The target is the ribosome maturation factor RimM from Alteromonadaceae.

Target sequence: MSLASDILIIGSIGAPYGVKGWVKVNSFTQNKDSIFDYAPWHISVSQGGNQVLKVDQWRYHAKSLVAKLEGVEDRNAAELIKNAQISIEASQLPELDNDFYWKDLVGMQVITDKGYEMGVVKDMFETGANDVMLVKAKINDAFGQKERLLPFLHDSVVLSVDKDGKTITVDWDPAF

Starting minibinder: SRKKRRLKRKIERLERYMEAFYAYSKKMLEKYENDPEKRRRLKRKFRKDRRKMQKRLRKLREEYEAQ

Predicted starting complex, target first:
């Protein structure tokens, strides 16, 4: 049975920011601040509590996103929701384009079918022809690459996606 | 503006990918130079994909300039 298929994780709550209840936000959406367009958010903490919270305000702070959530008024309240998953109902899928699927890929290890570790998916973007994985290579990459751009094309480039093992297996020349 | 910065990032990433795509497509056509049917099929596919990417790039640039 496919349980929880109606819930889409689009980000997580980061560290408290200041003393008035603001929090950092880790966005998994294609456009990082698009996460705020999908309010209200379902916030899931490890104690099993689910809350539906409105985003009162948000802004960029340097390279980070910060938000003030309804009812989170001080640093102690902000700390209680740190690391909580931000999700939305799957009923919004037709309106999300590709953002949901992409967050599942970010952070996954990319390895060739011969076992070479290409790196970790840092981001995704679309080209008009296909989606592309931006893969951050290891510091000691044997081919001298800092990052790679791999088309996300099933059967020709992407051979398998193992969500449980967090691994994408590809047919791609690591010299690229 | 925020929208303008997002558009610029999309443009830059697409431009980078199109350079990598060109290099990749060239190598693939060379790899299959002794298989004319597969080489022709790949050439048609790569040309089609390039046109789609060029169309998207033009649209993104138009949106960027309108900001």
């Amino acid at each position: 049975m496919s349980l929880a298929s109606d819930i889409l994780i689009i980000g997580s709550i980061g560290a408290p920011y200041g003393v008035k209840g603001w929090v950092k936000v880790n966005s998994f959406t294609q456009n990082k601040d698009s996460i705020f367009d999908y309010a209200p958010w379902h916030i899931s903490v490890s104690q099993g509590g689910n809350q539906v919270l409105k985003v009162d305000q948000w802004r960029y702070h340097a390279k980070s996103l910060v938000a003030k959530l309804e009812g989170v008024e001080d640093r102690n309240a902000a700390e209680l929701i740190k690391n909580a998953q931000i999700s939305i109902e799957a009923s919004q899928l037709p309106e999300l384009d590709n953002d949901f699927y992409w967050k599942d890929l970010v952070g996954m290890q990319v390895i060739t079918d011969k076992g070479y570790e290409m790196g970790v998916v840092k981001d995704m973007f679309e080209t008009g022809a296909n989606d592309v994985m931006l893969v951050k290579a290891k510091i000691n990459d044997a081919f001298g690459q800092k990052e790679r751009l791999l088309p996300f094309l099933h059967d020709s480039v992407v051979l398998s996606v193992d969500k449980d093992g967090k691994t994408i297996t590809v047919d791609w020349d690591p010299a690229f | 503006s925020r929208k303008k910065r997002r558009l610029k990032r999309k443009i830059e990433r697409l431009e980078r990918y199109m350079e990598a795509f060109y290099a990749y497509s060239k190598k693939m056509l060379e790899k299959y130079e002794n298989d004319p049917e597969k080489r022709r099929r790949l050439k048609r596919k790569f040309r089609k994909d390039r046109r789609k990417m060029q169309k998207r790039l033009r649209k993104l640039r138009e949106e960027y300039e309108a900001q």

Nothing here is measured: every structure and every effect on binding is a model's prediction.

Q: Does R2I+R56G damage the interface?

A: Yes, binding likely suffers. Binder R2 gives up a salt bridge to target D33 and contact with W58 and Y60. Binder R56 loses its salt bridge to target E126 and its hold on the adjoining loop. The pose shifts, and either loss could be responsible.

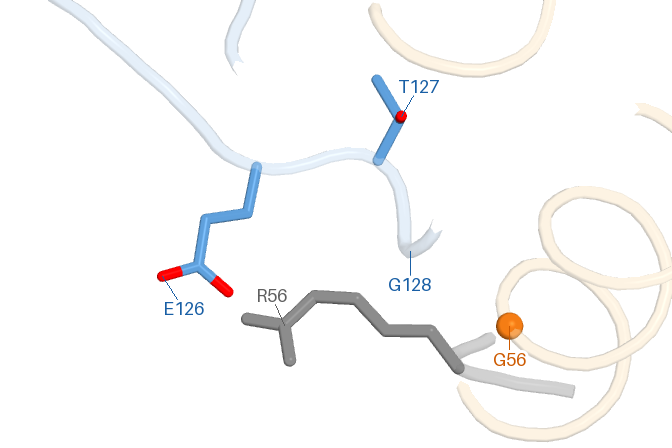
R56G beside target E126, T127 and G128, with the old side chain gray, the new one orange and target residues blue. Dashes in these pictures mark polar contacts in a single prediction; a bond that most other predictions lack is treated as absent in the text.

Q: Does A23I+M53D do anything to binding?

A: Not really, it is predicted to be neutral. Binder I23 rests against target F176, and binder D53 hydrogen-bonds to the target's T127–A129 loop. The shifted pose loses contacts with target D123 and F125, perhaps cancelling those gains. Neither substitution is kept.

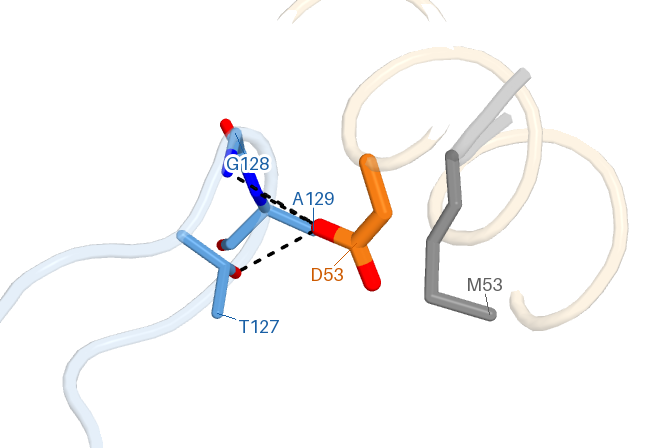
M53D beside target T127, G128 and A129.

Q: True or false: D49E+R56N binds about as well as the parent sequence?

A: False; the mutant is predicted to bind worse. Binder position 49 still meets target A129. Neutral N56 hydrogen-bonds to the backbone of target T127 but cannot replace arginine's salt bridge to E126, a possible cost in this pose.

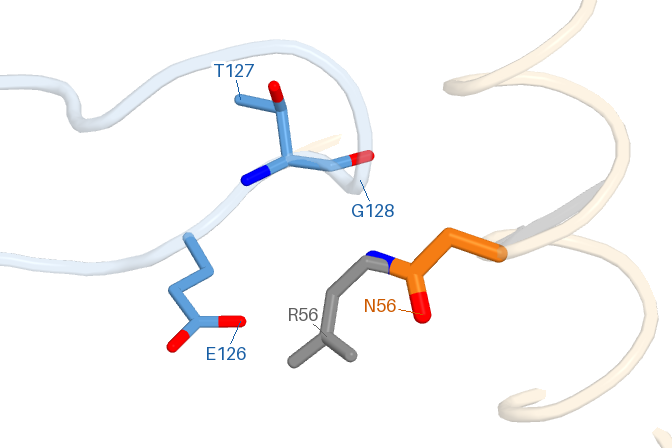
R56N near target E126, T127 and G128, with the old binder overlaid on the new pose.

Q: Would L14A+K52E make a stronger or weaker binder?

A: Neither; predicted binding is comparable, and the parent sequence stays. Binder A14 no longer reaches target T127, and binder E52 only grazes that loop, suggesting that neither original contact is essential.

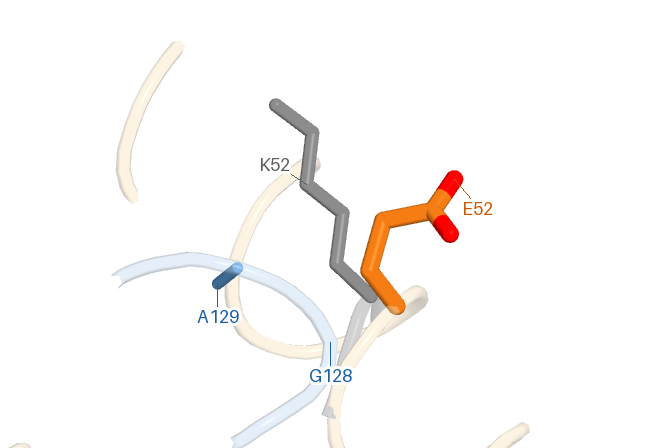
K52E beside target G128 and A129.

Q: Does L14Q+D49W harm the interface?

A: Yes, binding likely suffers badly. In the parent sequence, L14 meets target T127 and D49 meets target A129. The substitutions add polarity and bulk beside this loop, but the mutant cannot be placed reliably, so the cause is unclear.

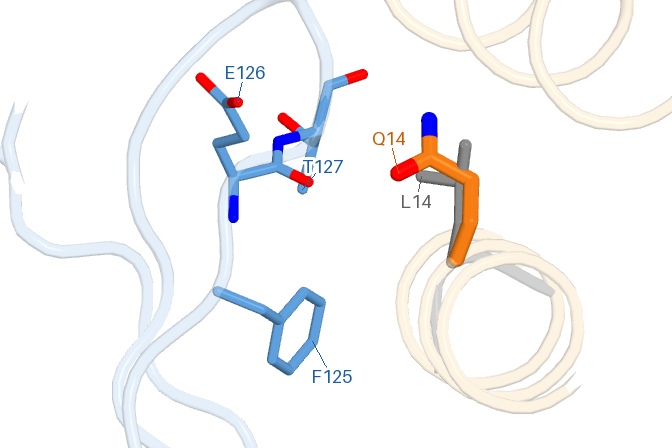
L14Q overlaid on the parent's pose, near target F125, E126 and T127.

Q: Does R13W+Y17I affect binding at all?

A: Yes, it greatly weakens predicted binding, leaving no trustworthy pose. The binder loses R13, which pairs with target D123, and the Y17 ring, which spans target F125, T127, V132, L149 and P151. Isoleucine may cover that largely hydrophobic patch poorly, though tryptophan could share the blame.

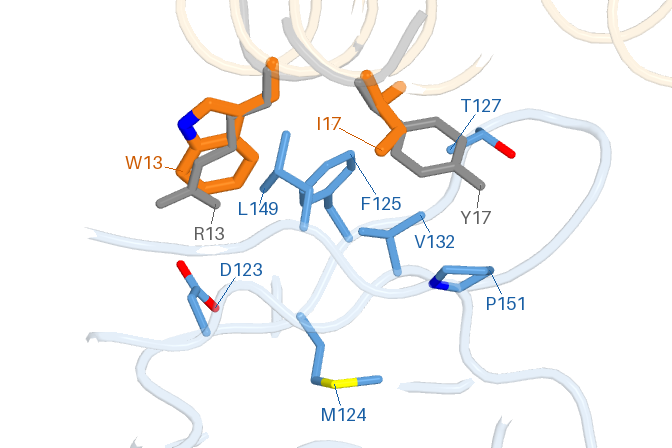
R13W+Y17I overlaid on the parent's pose, near target D123, F125, V132 and L149.

Q: True or false: M53D+E62R and the parent sequence bind about equally?

A: False; the mutant is predicted to bind better and becomes the parent sequence. Where methionine on the binder's second helix simply leans on target T127, aspartate hydrogen-bonds to it and to the backbone of G128 and A129. A carboxylate is a natural partner for a loop's backbone NH groups. The pose shifts, and binder Y17 gains a hydrogen bond to target N130. Binder R62 makes no lasting contact, but M53D is neutral alongside A23I, so the credit stays with the pair.

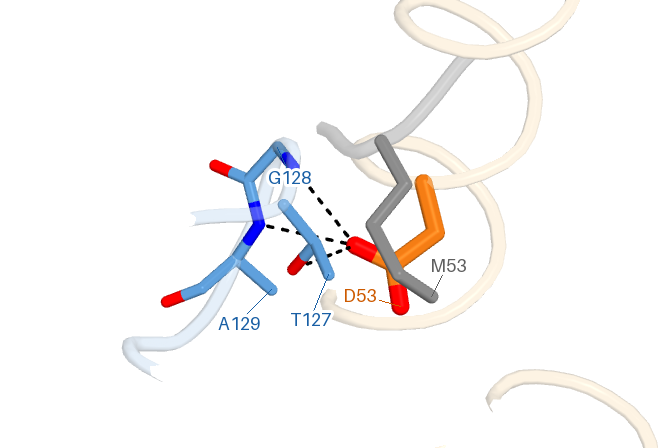
M53D at the target loop of T127, G128 and A129.

Q: Is R13K+D53F a stronger or weaker binder?

A: Far weaker, by prediction. Binder F53 touches target T127 and A129 but cannot make aspartate's hydrogen bonds, a plausible cause. Binder position 13 also switches its salt bridge from target E147 to D123 as the pose moves.

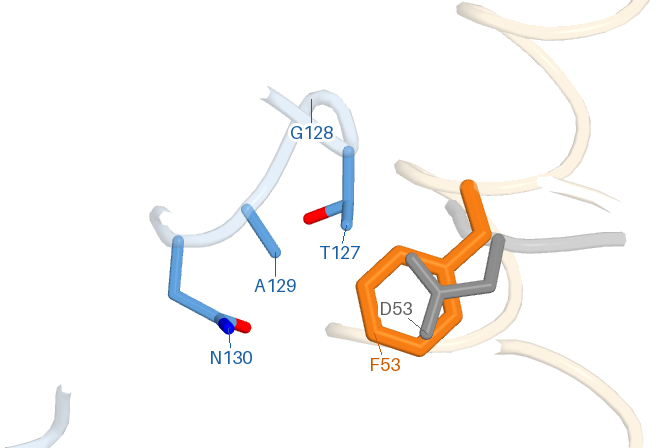
D53F beside target T127, G128, A129 and N130.

Q: Does R9K+Y17F damage the interface?

A: No, binding likely holds, though the parent sequence stays. Binder position 9 makes no stable contact either way. Binder F17 loses the hydrogen bond to target N130 but still covers T127, V132, L149 and P151, suggesting that the ring matters more than its hydroxyl.

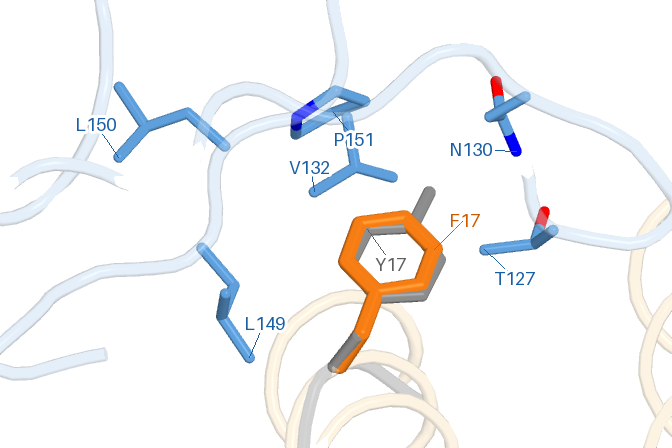
Y17F among target T127, N130, V132, L149 and P151.

Q: Does Y17T+Y24A change binding?

A: Yes, predicted binding drops sharply. Binder T17 falls short of target L149 and P151, while binder A24 loses target V157 and F176. Removing two rings from the first helix probably leaves both hydrophobic patches underfilled.

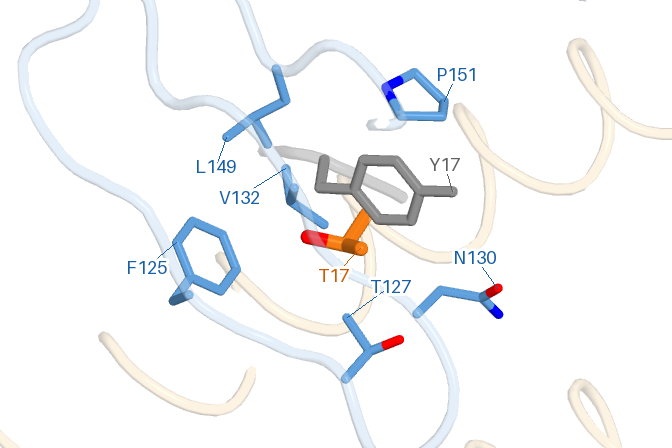
Y17T among target T127, V132, L149 and P151.

Q: True or false: R9V+Y17D binds about as well as the parent sequence?

A: False; it is predicted to bind far worse, with no dependable pose. Binder R9 has no regular partner to lose, so suspicion falls on D17, which would put a charge against the target's nonpolar V132, L149 and P151.

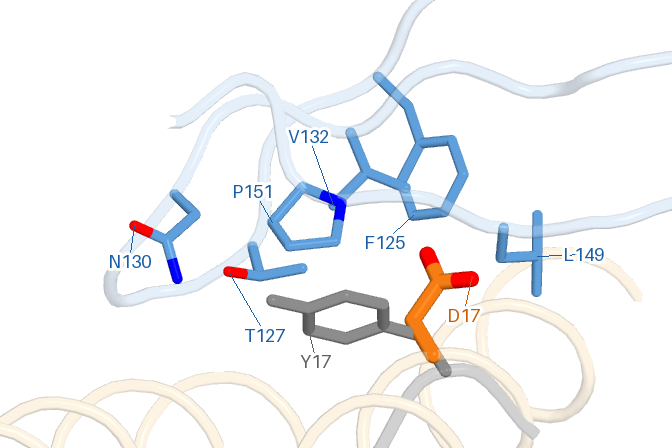
Y17D overlaid on the parent's pose, near target V132, L149 and P151.

Q: Would you call F21L+R56E stronger or weaker?

A: Neither; modelled binding is similar, and the mutant is set aside. Binder position 21 loosens its contact with target P151. Binder R56 only brushes the target loop in this parent and no longer pairs with E126, which may explain why reversing its charge is tolerated.

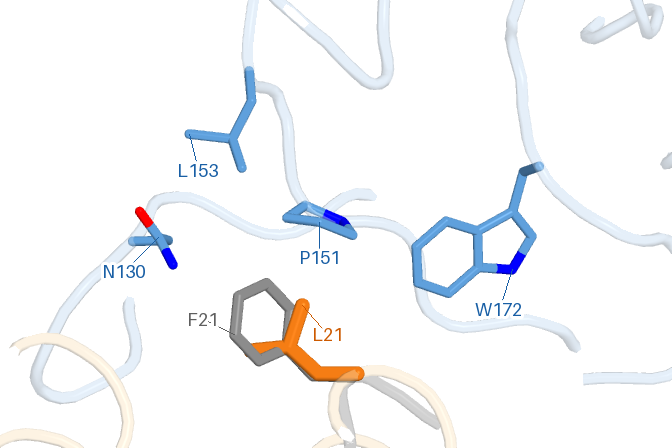
F21L near target P151, L153 and W172.

Q: Does Y17A+A23V hurt the interface?

A: Yes, binding likely suffers. Binder A17 touches only target F125, abandoning all of tyrosine's partners. Binder V23 still meets target F176, but binder A20, Y24 and K27 lose it, so both patches may contribute.

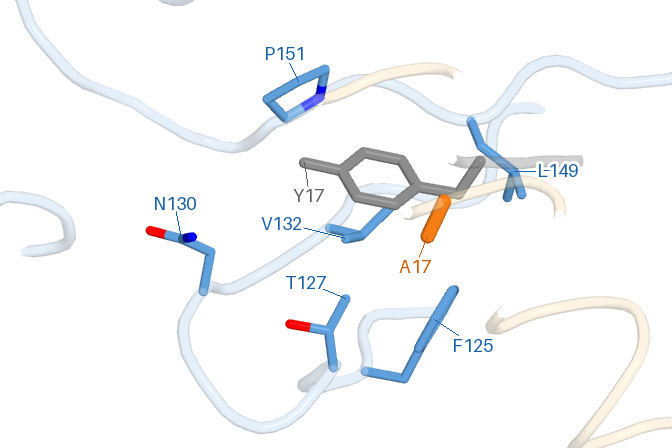
Y17A near target F125, V132, L149 and P151.

Q: Does R13L+F21Y do anything to binding?

A: Yes, it strengthens predicted binding, and both substitutions join the parent sequence. Binder position 13 trades contact with target L134 and a salt bridge to E147 for packing against F125, a good chemical match for leucine. Binder Y21 keeps a ring on target P151. Neither substitution is tested alone.

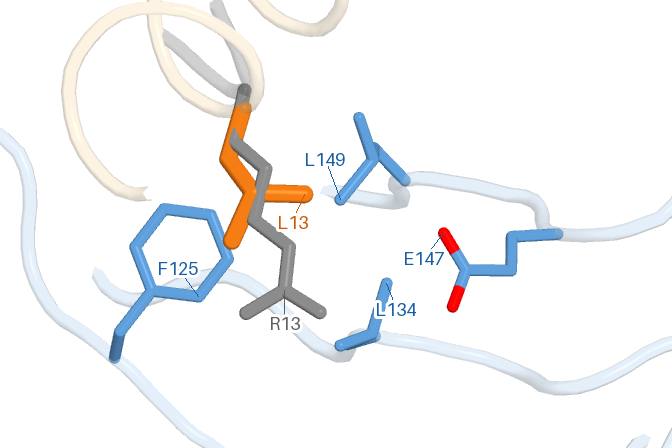
R13L among target F125, L134, E147 and L149.

Q: True or false: L13Y+K52P and the parent sequence bind about equally?

A: False; the mutant is expected to bind worse. Binder Y13 leaves target F125 for L134 and a hydrogen bond to E147. Binder P52 still meets target G128 and A129, but proline may destabilize the second helix.

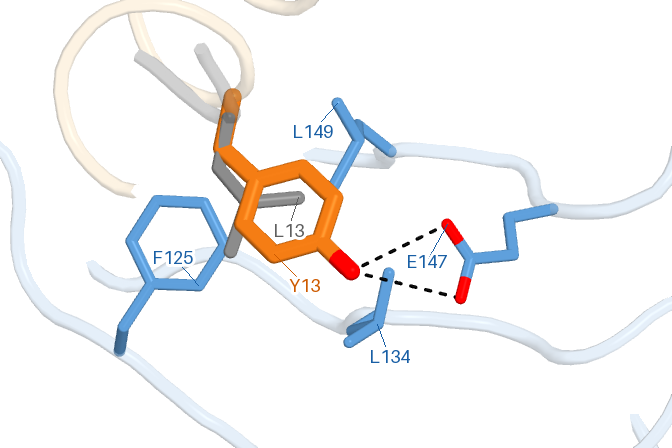
L13Y among target F125, L134, E147 and L149.

Q: Would R9L+K52W give a stronger or weaker binder?

A: Weaker, in the prediction. Binder R9 now bridges to target E147 while sitting near the like-charged K122, and leucine removes both interactions. Binder W52 keeps lysine's contacts with target G128 and A129. The lost bridge or the added bulk could be the cost; the contacts do not settle it.

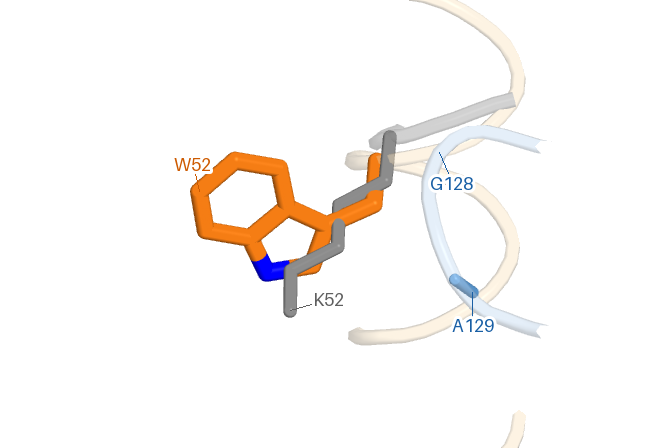
K52W beside target G128 and A129.

The best design carries R13L+F21Y+M53D+E62R and is predicted to bind far better than the start.

Final sequence: SRKKRRLKRKIELLERYMEAYYAYSKKMLEKYENDPEKRRRLKRKFRKDRRKDQKRLRKLRREYEAQ

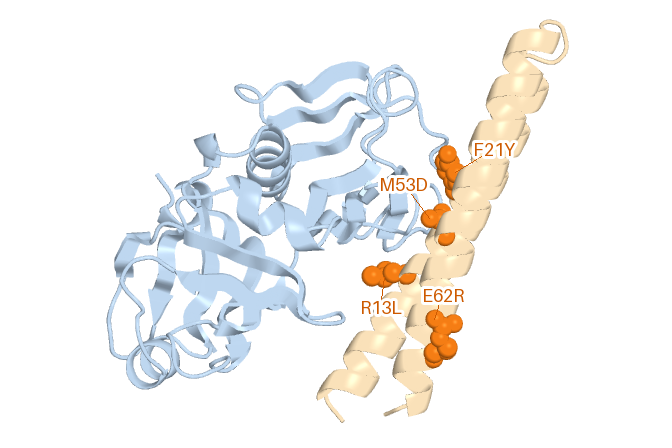
The final complex, with the target pale blue, the binder pale orange and the substituted side chains as orange spheres.

On the binder's first helix, the predictions favor an aromatic ring at position 17, tyrosine or phenylalanine, over target V132, L149 and P151. They also favor leucine at 13 against target F125, together with tyrosine at 21 on target P151, and keeping Y24 against target V157, W172 and F176. On the second helix they favor aspartate at 53, introduced alongside R62, to hydrogen-bond with the target's T127–A129 loop.

The things to avoid, all inferred from paired substitutions, are a nonaromatic residue at binder position 17, phenylalanine at 53, proline or tryptophan at 52, and L14Q+D49W. Binder R56 appears worth protecting only while the pose lets it reach target E126.